# Antibody Fv variants against Bacillus cereus BCE_1319

The target is the UPF0738 protein BCE_1319 from Bacillus cereus: MQNKIQVKSVEKRENALIFCAENSEIEVKELSARNHVLVDSDNLSFLYILENESSFIYVSIPHTCWEAMHEAMNNDVVMFVRVNDIEMELEGLKEEVEYLVENIEGNANYGEELVTAVEKVFL

The starting Fv, numbered sequentially along each chain: VH: QITLKESGPTLVKPTQTLTLTCTVSGFSLTKKPVHWIRQPPGKALEWLGVIYYNGDTYYNAAFMSRLTITKDNSKNQVVLTMNNMDPVDTATYYCARTDGLGFTLDYWGQGTLVTVSS VL: DIQMTQSPSSLSASVGDRVTITCKASQDISKFVAWYQQKPGKAPKLLIYDASKRDTGVPDRFSGSGYGTDFTFTISSLQPEDIATYFCQQAVVYPLTFGQGTKLEIK

Predicted starting complex, target first:
Amino acid sequence: MQNKIQVKSVEKRENALIFCAENSEIEVKELSARNHVLVDSDNLSFLYILENESSFIYVSIPHTCWEAMHEAMNNDVVMFVRVNDIEMELEGLKEEVEYLVENIEGNANYGEELVTAVEKVFL
Amino acid sequence: QITLKESGPTLVKPTQTLTLTCTVSGFSLTKKPVHWIRQPPGKALEWLGVIYYNGDTYYNAAFMSRLTITKDNSKNQVVLTMNNMDPVDTATYYCARTDGLGFTLDYWGQGTLVTVSS
Amino acid sequence: DIQMTQSPSSLSASVGDRVTITCKASQDISKFVAWYQQKPGKAPKLLIYDASKRDTGVPDRFSGSGYGTDFTFTISSLQPEDIATYFCQQAVVYPLTFGQGTKLEIK
């Protein structure tokens, strides 16, 4: 079992990008942002970390959402995740993704498939 | 080739301030975070803190009241300052970096032993 | 803070043996564990990241597995140069925390 919130689609609003996630049994009202992003190379995803008192919850942003994310980053659009009709801002997502993209380029430790997917969208 | 090397005093008296310098080569401090970790003799590694490419710092709460990490990107140097040293702070001090593997430390300096004694 | 509890604290084995070391996290850290080798008097060297992926240049005899809270590090056929202390590390959140180490010796 995984503490994962799976993003499935994006919704653009006037000054926001919403990552629309599957409904979850995770109690989202007590989650706070950790302002950190990890790479899940097996699923071609970025994982934004949320936490509560007892656990970490991973918001999985798959590569299919990366073009919209890149556009939002370039235009300084605020990004949110929506789960169970609750929206939470993903503070620092732009800066963390920019850092990761710079470090993934040409880096064999991330694997060819992830590196190719990142380079296609962000470079 | 990527290297990190710690330098500074090997002996410090209790209450004094420790200053250690990590000199890096083979990568830019504008692109990679550098961490400080210590290892008391015969004991586990203790993470002290990190300085990010943009200058942001994060500290272990146990040490943050007396710990400062700064850097000079043009000199390839990261500096650890730790106030009010105590004999329990005797340890080998390492600097290390991440290469975008999350919080995984892929290159470490050789370390420098700092003894805190009267 | 996430506590990493490593077992055993010391281990004695013969060349060619399979060696297994375990690490338990105090809360779910997904796959984000790293394993380091520290030879006497030297700095740690990264061997495994993301639970199961070898760092560049690390021999195939080193492997890792696990997800969530329970992680395993394995040396499939122990070599004389593998005498070291091995540490796990959670790679999810600050403060970074390490297991207390497993000292591996050759019989």

All structures and effects on binding here come from a computational model's assessment of the interface, not from measurement.

## The VH loops and CDR-L3

The first step puts histidine in place of VH Lys31 and methionine in place of VL Val93, giving a poorer predicted binder. In the starting design, the lysine forms a salt bridge with target Glu102, and the valine rests against target Arg34 and Phe56. The variant cannot be placed reliably, so its contacts are unknown and neither mutation can be singled out.

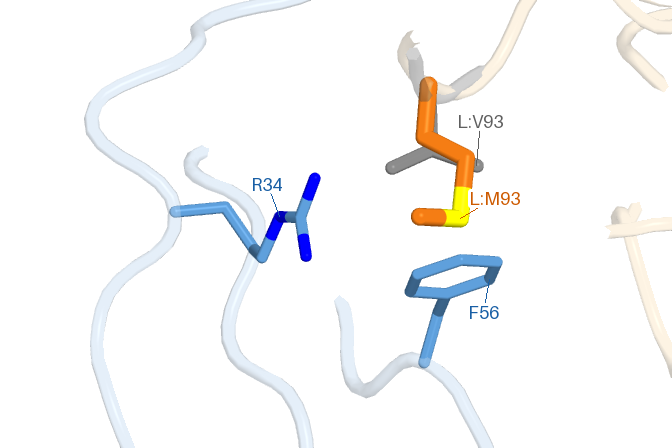
Methionine in place of VL Val93 beside target Arg34 and Phe56, with the old side chain gray, the new one orange and target residues blue. These views use one predicted model apiece and draw its polar contacts as dashes; the description keeps to bonds found in a majority of the models.

With isoleucine in place of VH Lys31 and aspartate in place of VH Gly100, the modelled interaction gets much weaker. The glycine's backbone hydrogen-bonds to target Tyr110. Aspartate may crowd that spot, and isoleucine cannot form a salt bridge, but both explanations are inferences without a trustworthy pose.

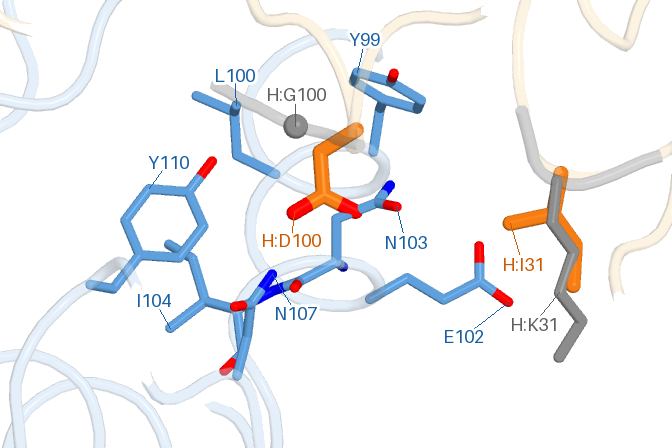
Aspartate in place of VH Gly100 and isoleucine in place of VH Lys31, laid onto the earlier pose near target Glu102, Asn103 and Tyr110.

Serine in place of VH Lys31, together with isoleucine in place of VL Val93, is disfavored by the calculation. The binding geometry is again uncertain. Losing the charge pair with target Glu102 is a plausible common cause so far, although a second mutation always accompanies it.

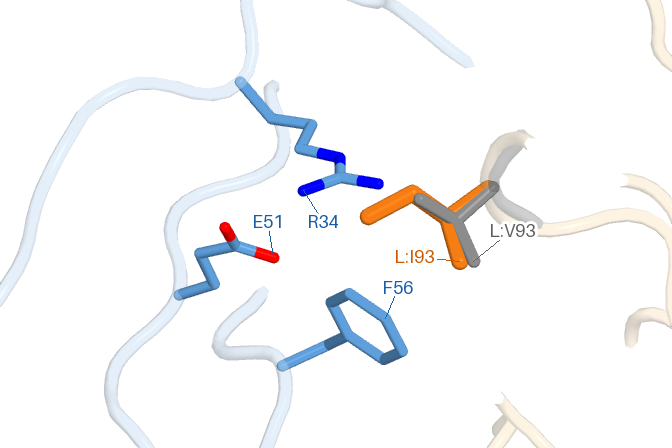
Isoleucine in place of VL Val93, laid onto the earlier pose near target Arg34, Glu51 and Phe56.

Arginine in place of VH Tyr53 is expected to reduce affinity. The tyrosine lies against target Tyr99 and hydrogen-bonds to the backbone of target Glu95. Arginine yields no dependable pose despite the nearby glutamates, suggesting that ring packing on this helix matters more than an added positive charge.

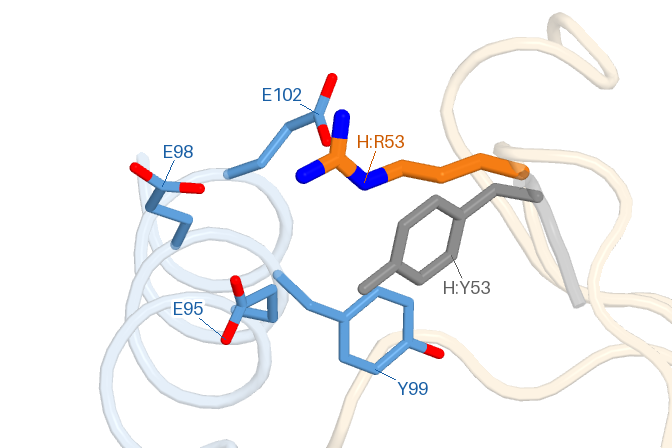
Arginine in place of VH Tyr53, with target Glu95, Glu98, Tyr99 and Glu102.

Glutamine in place of VH Phe103 leaves predicted binding about the same. Both side chains sit against target His36, and glutamine adds a hydrogen bond to it. That bond may only offset the cost of burying an amide. The starting design remains the incumbent, the best design so far.

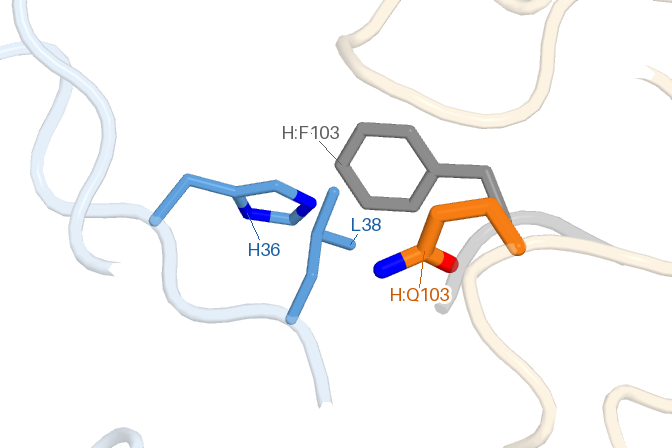
Glutamine in place of VH Phe103, with target His36 and Leu38.

## CDR-L1, CDR-H1 and CDR-H3

Leucine in place of VL Ser30 makes a far better predicted binder, which becomes the incumbent. Both residues contact target Tyr58, but leucine offers the ring more nonpolar surface. VL Val92 now also meets target Tyr58, and VL Val93 reaches target Ile49, suggesting a snugger hydrophobic patch on the target's strands. This apparently outweighs losing the packing of VH Lys32 against target Asn103 and the hydrogen bond from VL Asp55 to target Asn109.

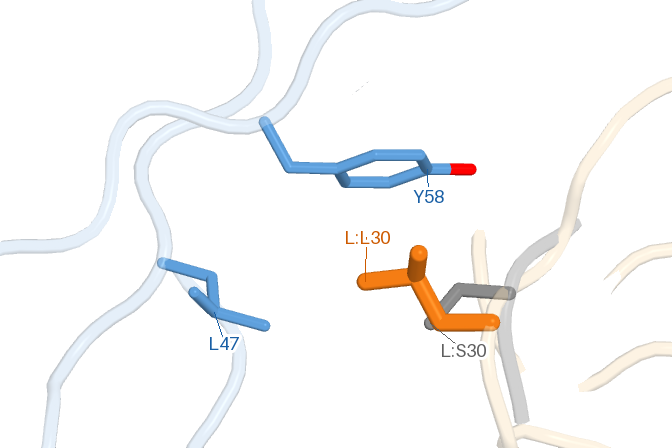
Leucine in place of VL Ser30, with target Leu47 and Tyr58.

The next step puts glutamate in place of VH Lys31 and alanine in place of VH Gly102, and is expected to give a weaker binder than the incumbent. The salt bridge to target Glu102 disappears, and the glutamate only grazes target Tyr99 and Asn103. Alanine, like glycine, hardly reaches target Leu38. Charge reversal is thus the likelier cause, though it is not tested alone.

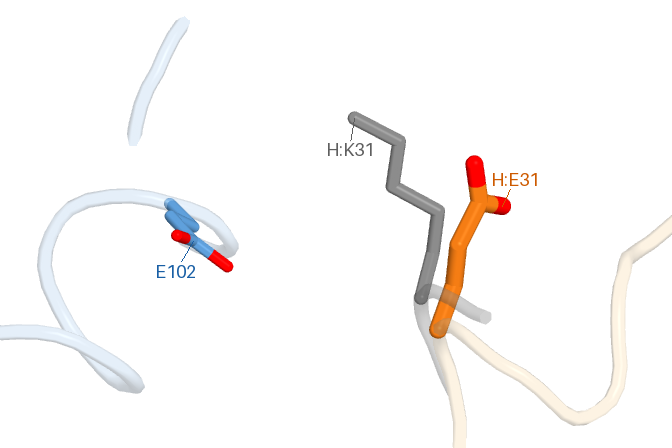
Glutamate in place of VH Lys31, with target Glu102.

Phenylalanine in place of VH Leu101, combined with tryptophan in place of VL Leu30, is strongly disfavored by the calculation. VH position 101 gives up its packing and backbone hydrogen bond with target Tyr110, meeting target Leu38, Tyr99 and Leu100 instead. The tryptophan keeps target Tyr58 and spreads onto target Met1, Lys4 and Leu47. One or both rings may be too bulky for the original fit, even though they touch more residues.

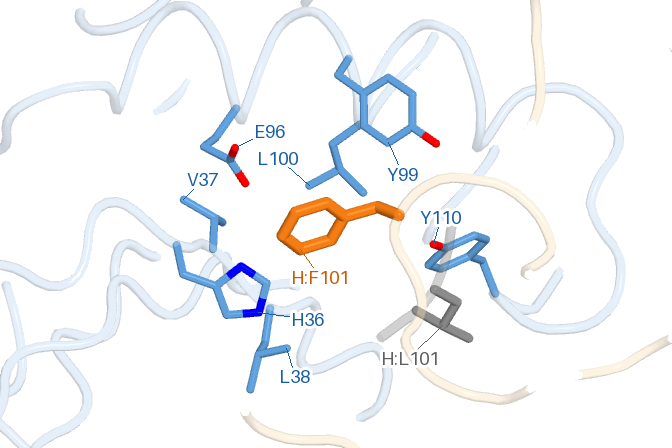
Phenylalanine in place of VH Leu101, with the old binder laid onto the new pose near target Leu38, Tyr99, Leu100 and Tyr110.

## Around CDR-L2 and CDR-H2

Tyrosine in place of VL Asp55 is expected to enhance affinity and is carried forward. The incumbent's aspartate has no stable target contact, whereas the ring reaches target Asn109, probably filling unused space. Elsewhere, VH Tyr53 gains a hydrogen bond to target Glu96 and VH Tyr58 settles against target His36, while VH Leu101 loses its backbone bond to target Tyr110.

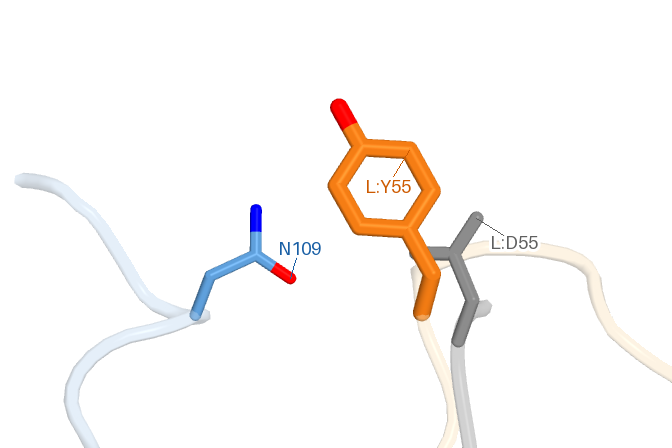
Tyrosine in place of VL Asp55, with target Asn109.

Putting asparagine in place of VH Tyr53 and threonine in place of VL Tyr49 weakens the modelled interaction. Asparagine still contacts target Tyr99 but lacks the bond to target Glu96. Threonine, in the framework, loses the tyrosine's packing against target Asn109 and its bond to that residue's backbone. Gains elsewhere, including the restored bond between VH Leu101 and target Tyr110, evidently do not compensate. Either mutation could be responsible.

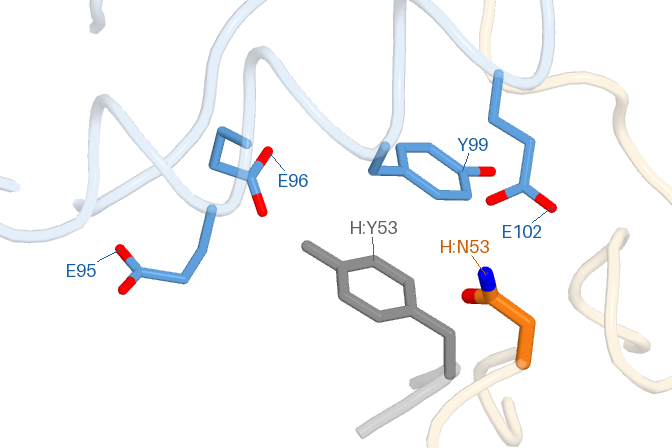
Asparagine in place of VH Tyr53, with target Glu95, Glu96, Tyr99 and Glu102.

## The polar residues of CDR-L1

Asparagine in place of VL Asp28 makes little predicted difference and is not kept. The backbone hydrogen bond to target Tyr58 survives, as a main-chain contact often does, and new packing against target Asn3 brings no evident benefit.

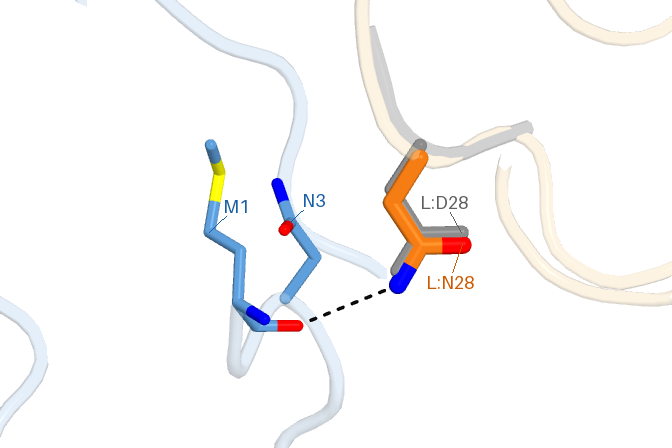
Asparagine in place of VL Asp28, with target Met1 and Asn3.

With tyrosine in place of VL Lys31, expected affinity is essentially unchanged. Lysine forms salt bridges with target Asp40 and Asp42. Tyrosine lies against both, hydrogen-bonding to target Asp40 and to the backbone of target Ser41 and Asp42, while VH Leu101 regains its bond to target Tyr110. It looks like an even trade, and the incumbent stays.

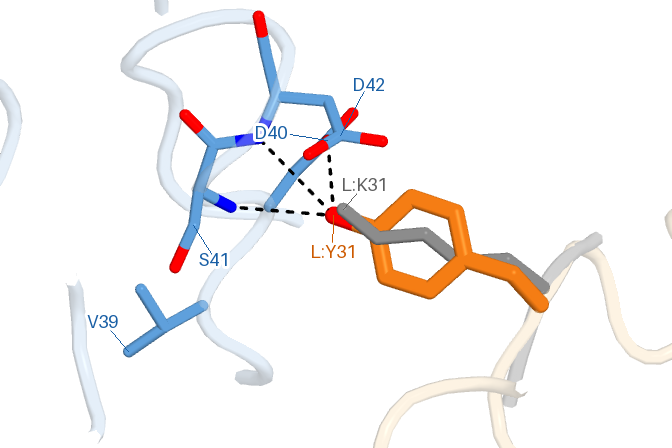
Tyrosine in place of VL Lys31, with target Val39, Asp40, Ser41 and Asp42.

Histidine in place of VL Lys31 also comes out level in the calculation. It retains only the packing against target Asp40, so the salt bridges seem to contribute little net benefit, perhaps because water competes for these charges. Lysine stays.

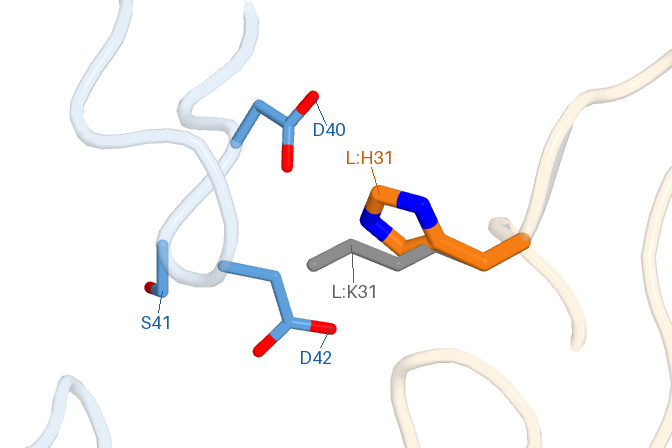
Histidine in place of VL Lys31, with target Asp40, Ser41 and Asp42.

## Around target His36 and Tyr99

Glutamate in place of VH Tyr52, paired with valine in place of VL Ile29, is favored by the calculation, and both join the incumbent. The direct contacts do not explain this: glutamate only brushes target His36, where tyrosine packed, and valine is as marginal against target Tyr58 as isoleucine. VH Tyr53 and Asn54 both gain packing against target Glu95, so CDR-H2 may settle differently, but neither mutation can be credited alone.

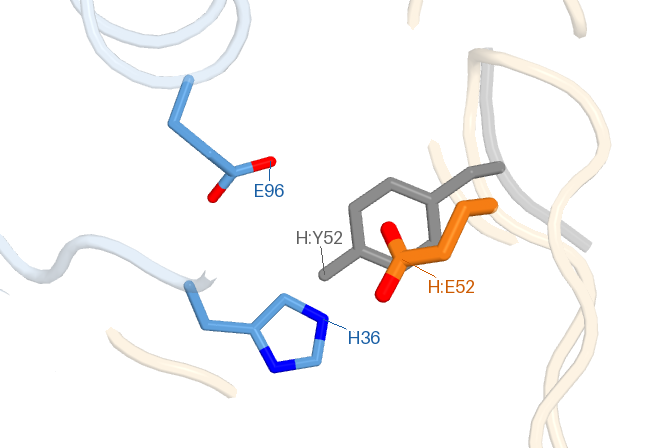
Glutamate in place of VH Tyr52, with target His36 and Glu96.

A variant with histidine in place of VH Pro33 and proline in place of VL Tyr49 is expected to be a stronger binder and becomes the incumbent. Histidine keeps the packing against target Tyr99 and adds a hydrogen bond, while the new proline gives up the contacts with target Asn109. VH Glu52 now hydrogen-bonds to target His36, though close to the like charge of target Glu96. VH Tyr53 trades its packing against target Glu95 and its bond to target Glu96 for a bond to the Glu95 backbone, and VH Asn54 loses a bond to target Glu95. The histidine's new bond is a plausible explanation, but this step does not isolate it.

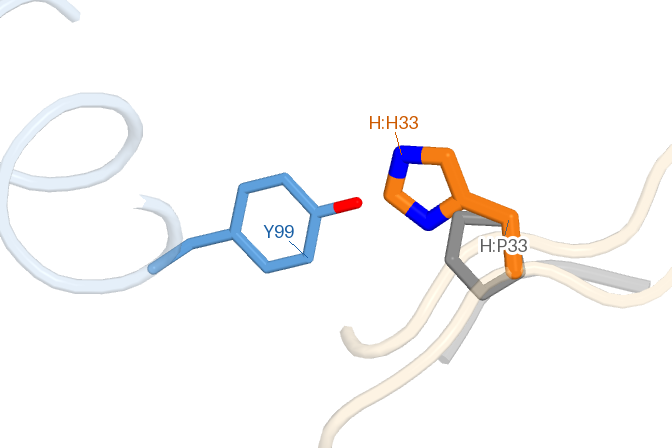
Histidine in place of VH Pro33, with target Tyr99.

## The whole interface

The best design overall carries VH His33 and Glu52 with VL Val29, Leu30, Pro49 and Tyr55. It is a far better predicted binder than the start, with a confidently modelled interface.

Its sequence: VH: QITLKESGPTLVKPTQTLTLTCTVSGFSLTKKHVHWIRQPPGKALEWLGVIEYNGDTYYNAAFMSRLTITKDNSKNQVVLTMNNMDPVDTATYYCARTDGLGFTLDYWGQGTLVTVSS VL: DIQMTQSPSSLSASVGDRVTITCKASQDVLKFVAWYQQKPGKAPKLLIPDASKRYTGVPDRFSGSGYGTDFTFTISSLQPEDIATYFCQQAVVYPLTFGQGTKLEIK

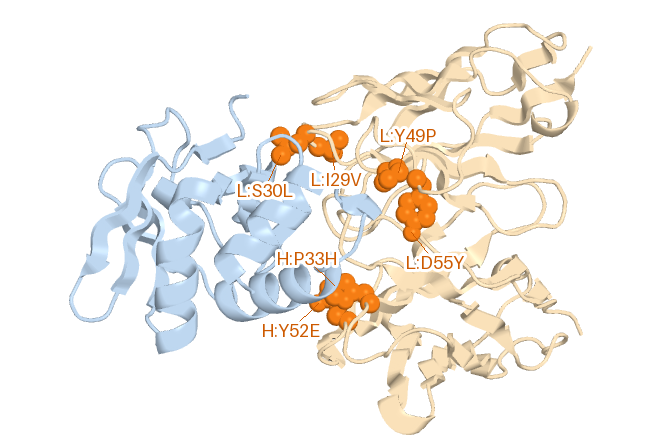
The final complex, with the target pale blue, the binder pale orange and side chains that differ from the start as orange spheres.

On the target's strands, the predictions favor a medium-sized hydrophobic side chain at VL position 30 against target Tyr58, where leucine gives the clearest single gain. VL Phe32, Val92 and Val93 extend that patch over target Leu38, Leu47, Ile49 and Phe56. Tyrosine at VL position 55, against target Asn109, is the other gain shown in isolation.

Along the target's helix, the calculation prefers tyrosine at VH position 53 against target Tyr99. Paired mutations give more tentative support to VH Lys31 opposite target Glu102, a hydrogen-bonding VH His33 at target Tyr99, VH Glu52 near target His36, and VH Gly100 and Leu101 beside target Tyr110.

The predictions argue against arginine at VH position 53 and, less certainly, against replacing VH Lys31, putting aspartate at VH position 100, or installing large aromatics at VH position 101 and VL position 30 together. VH position 103 and VL positions 28 and 31 tolerate the alternatives tried, but extra contacts there bring no expected gain in affinity.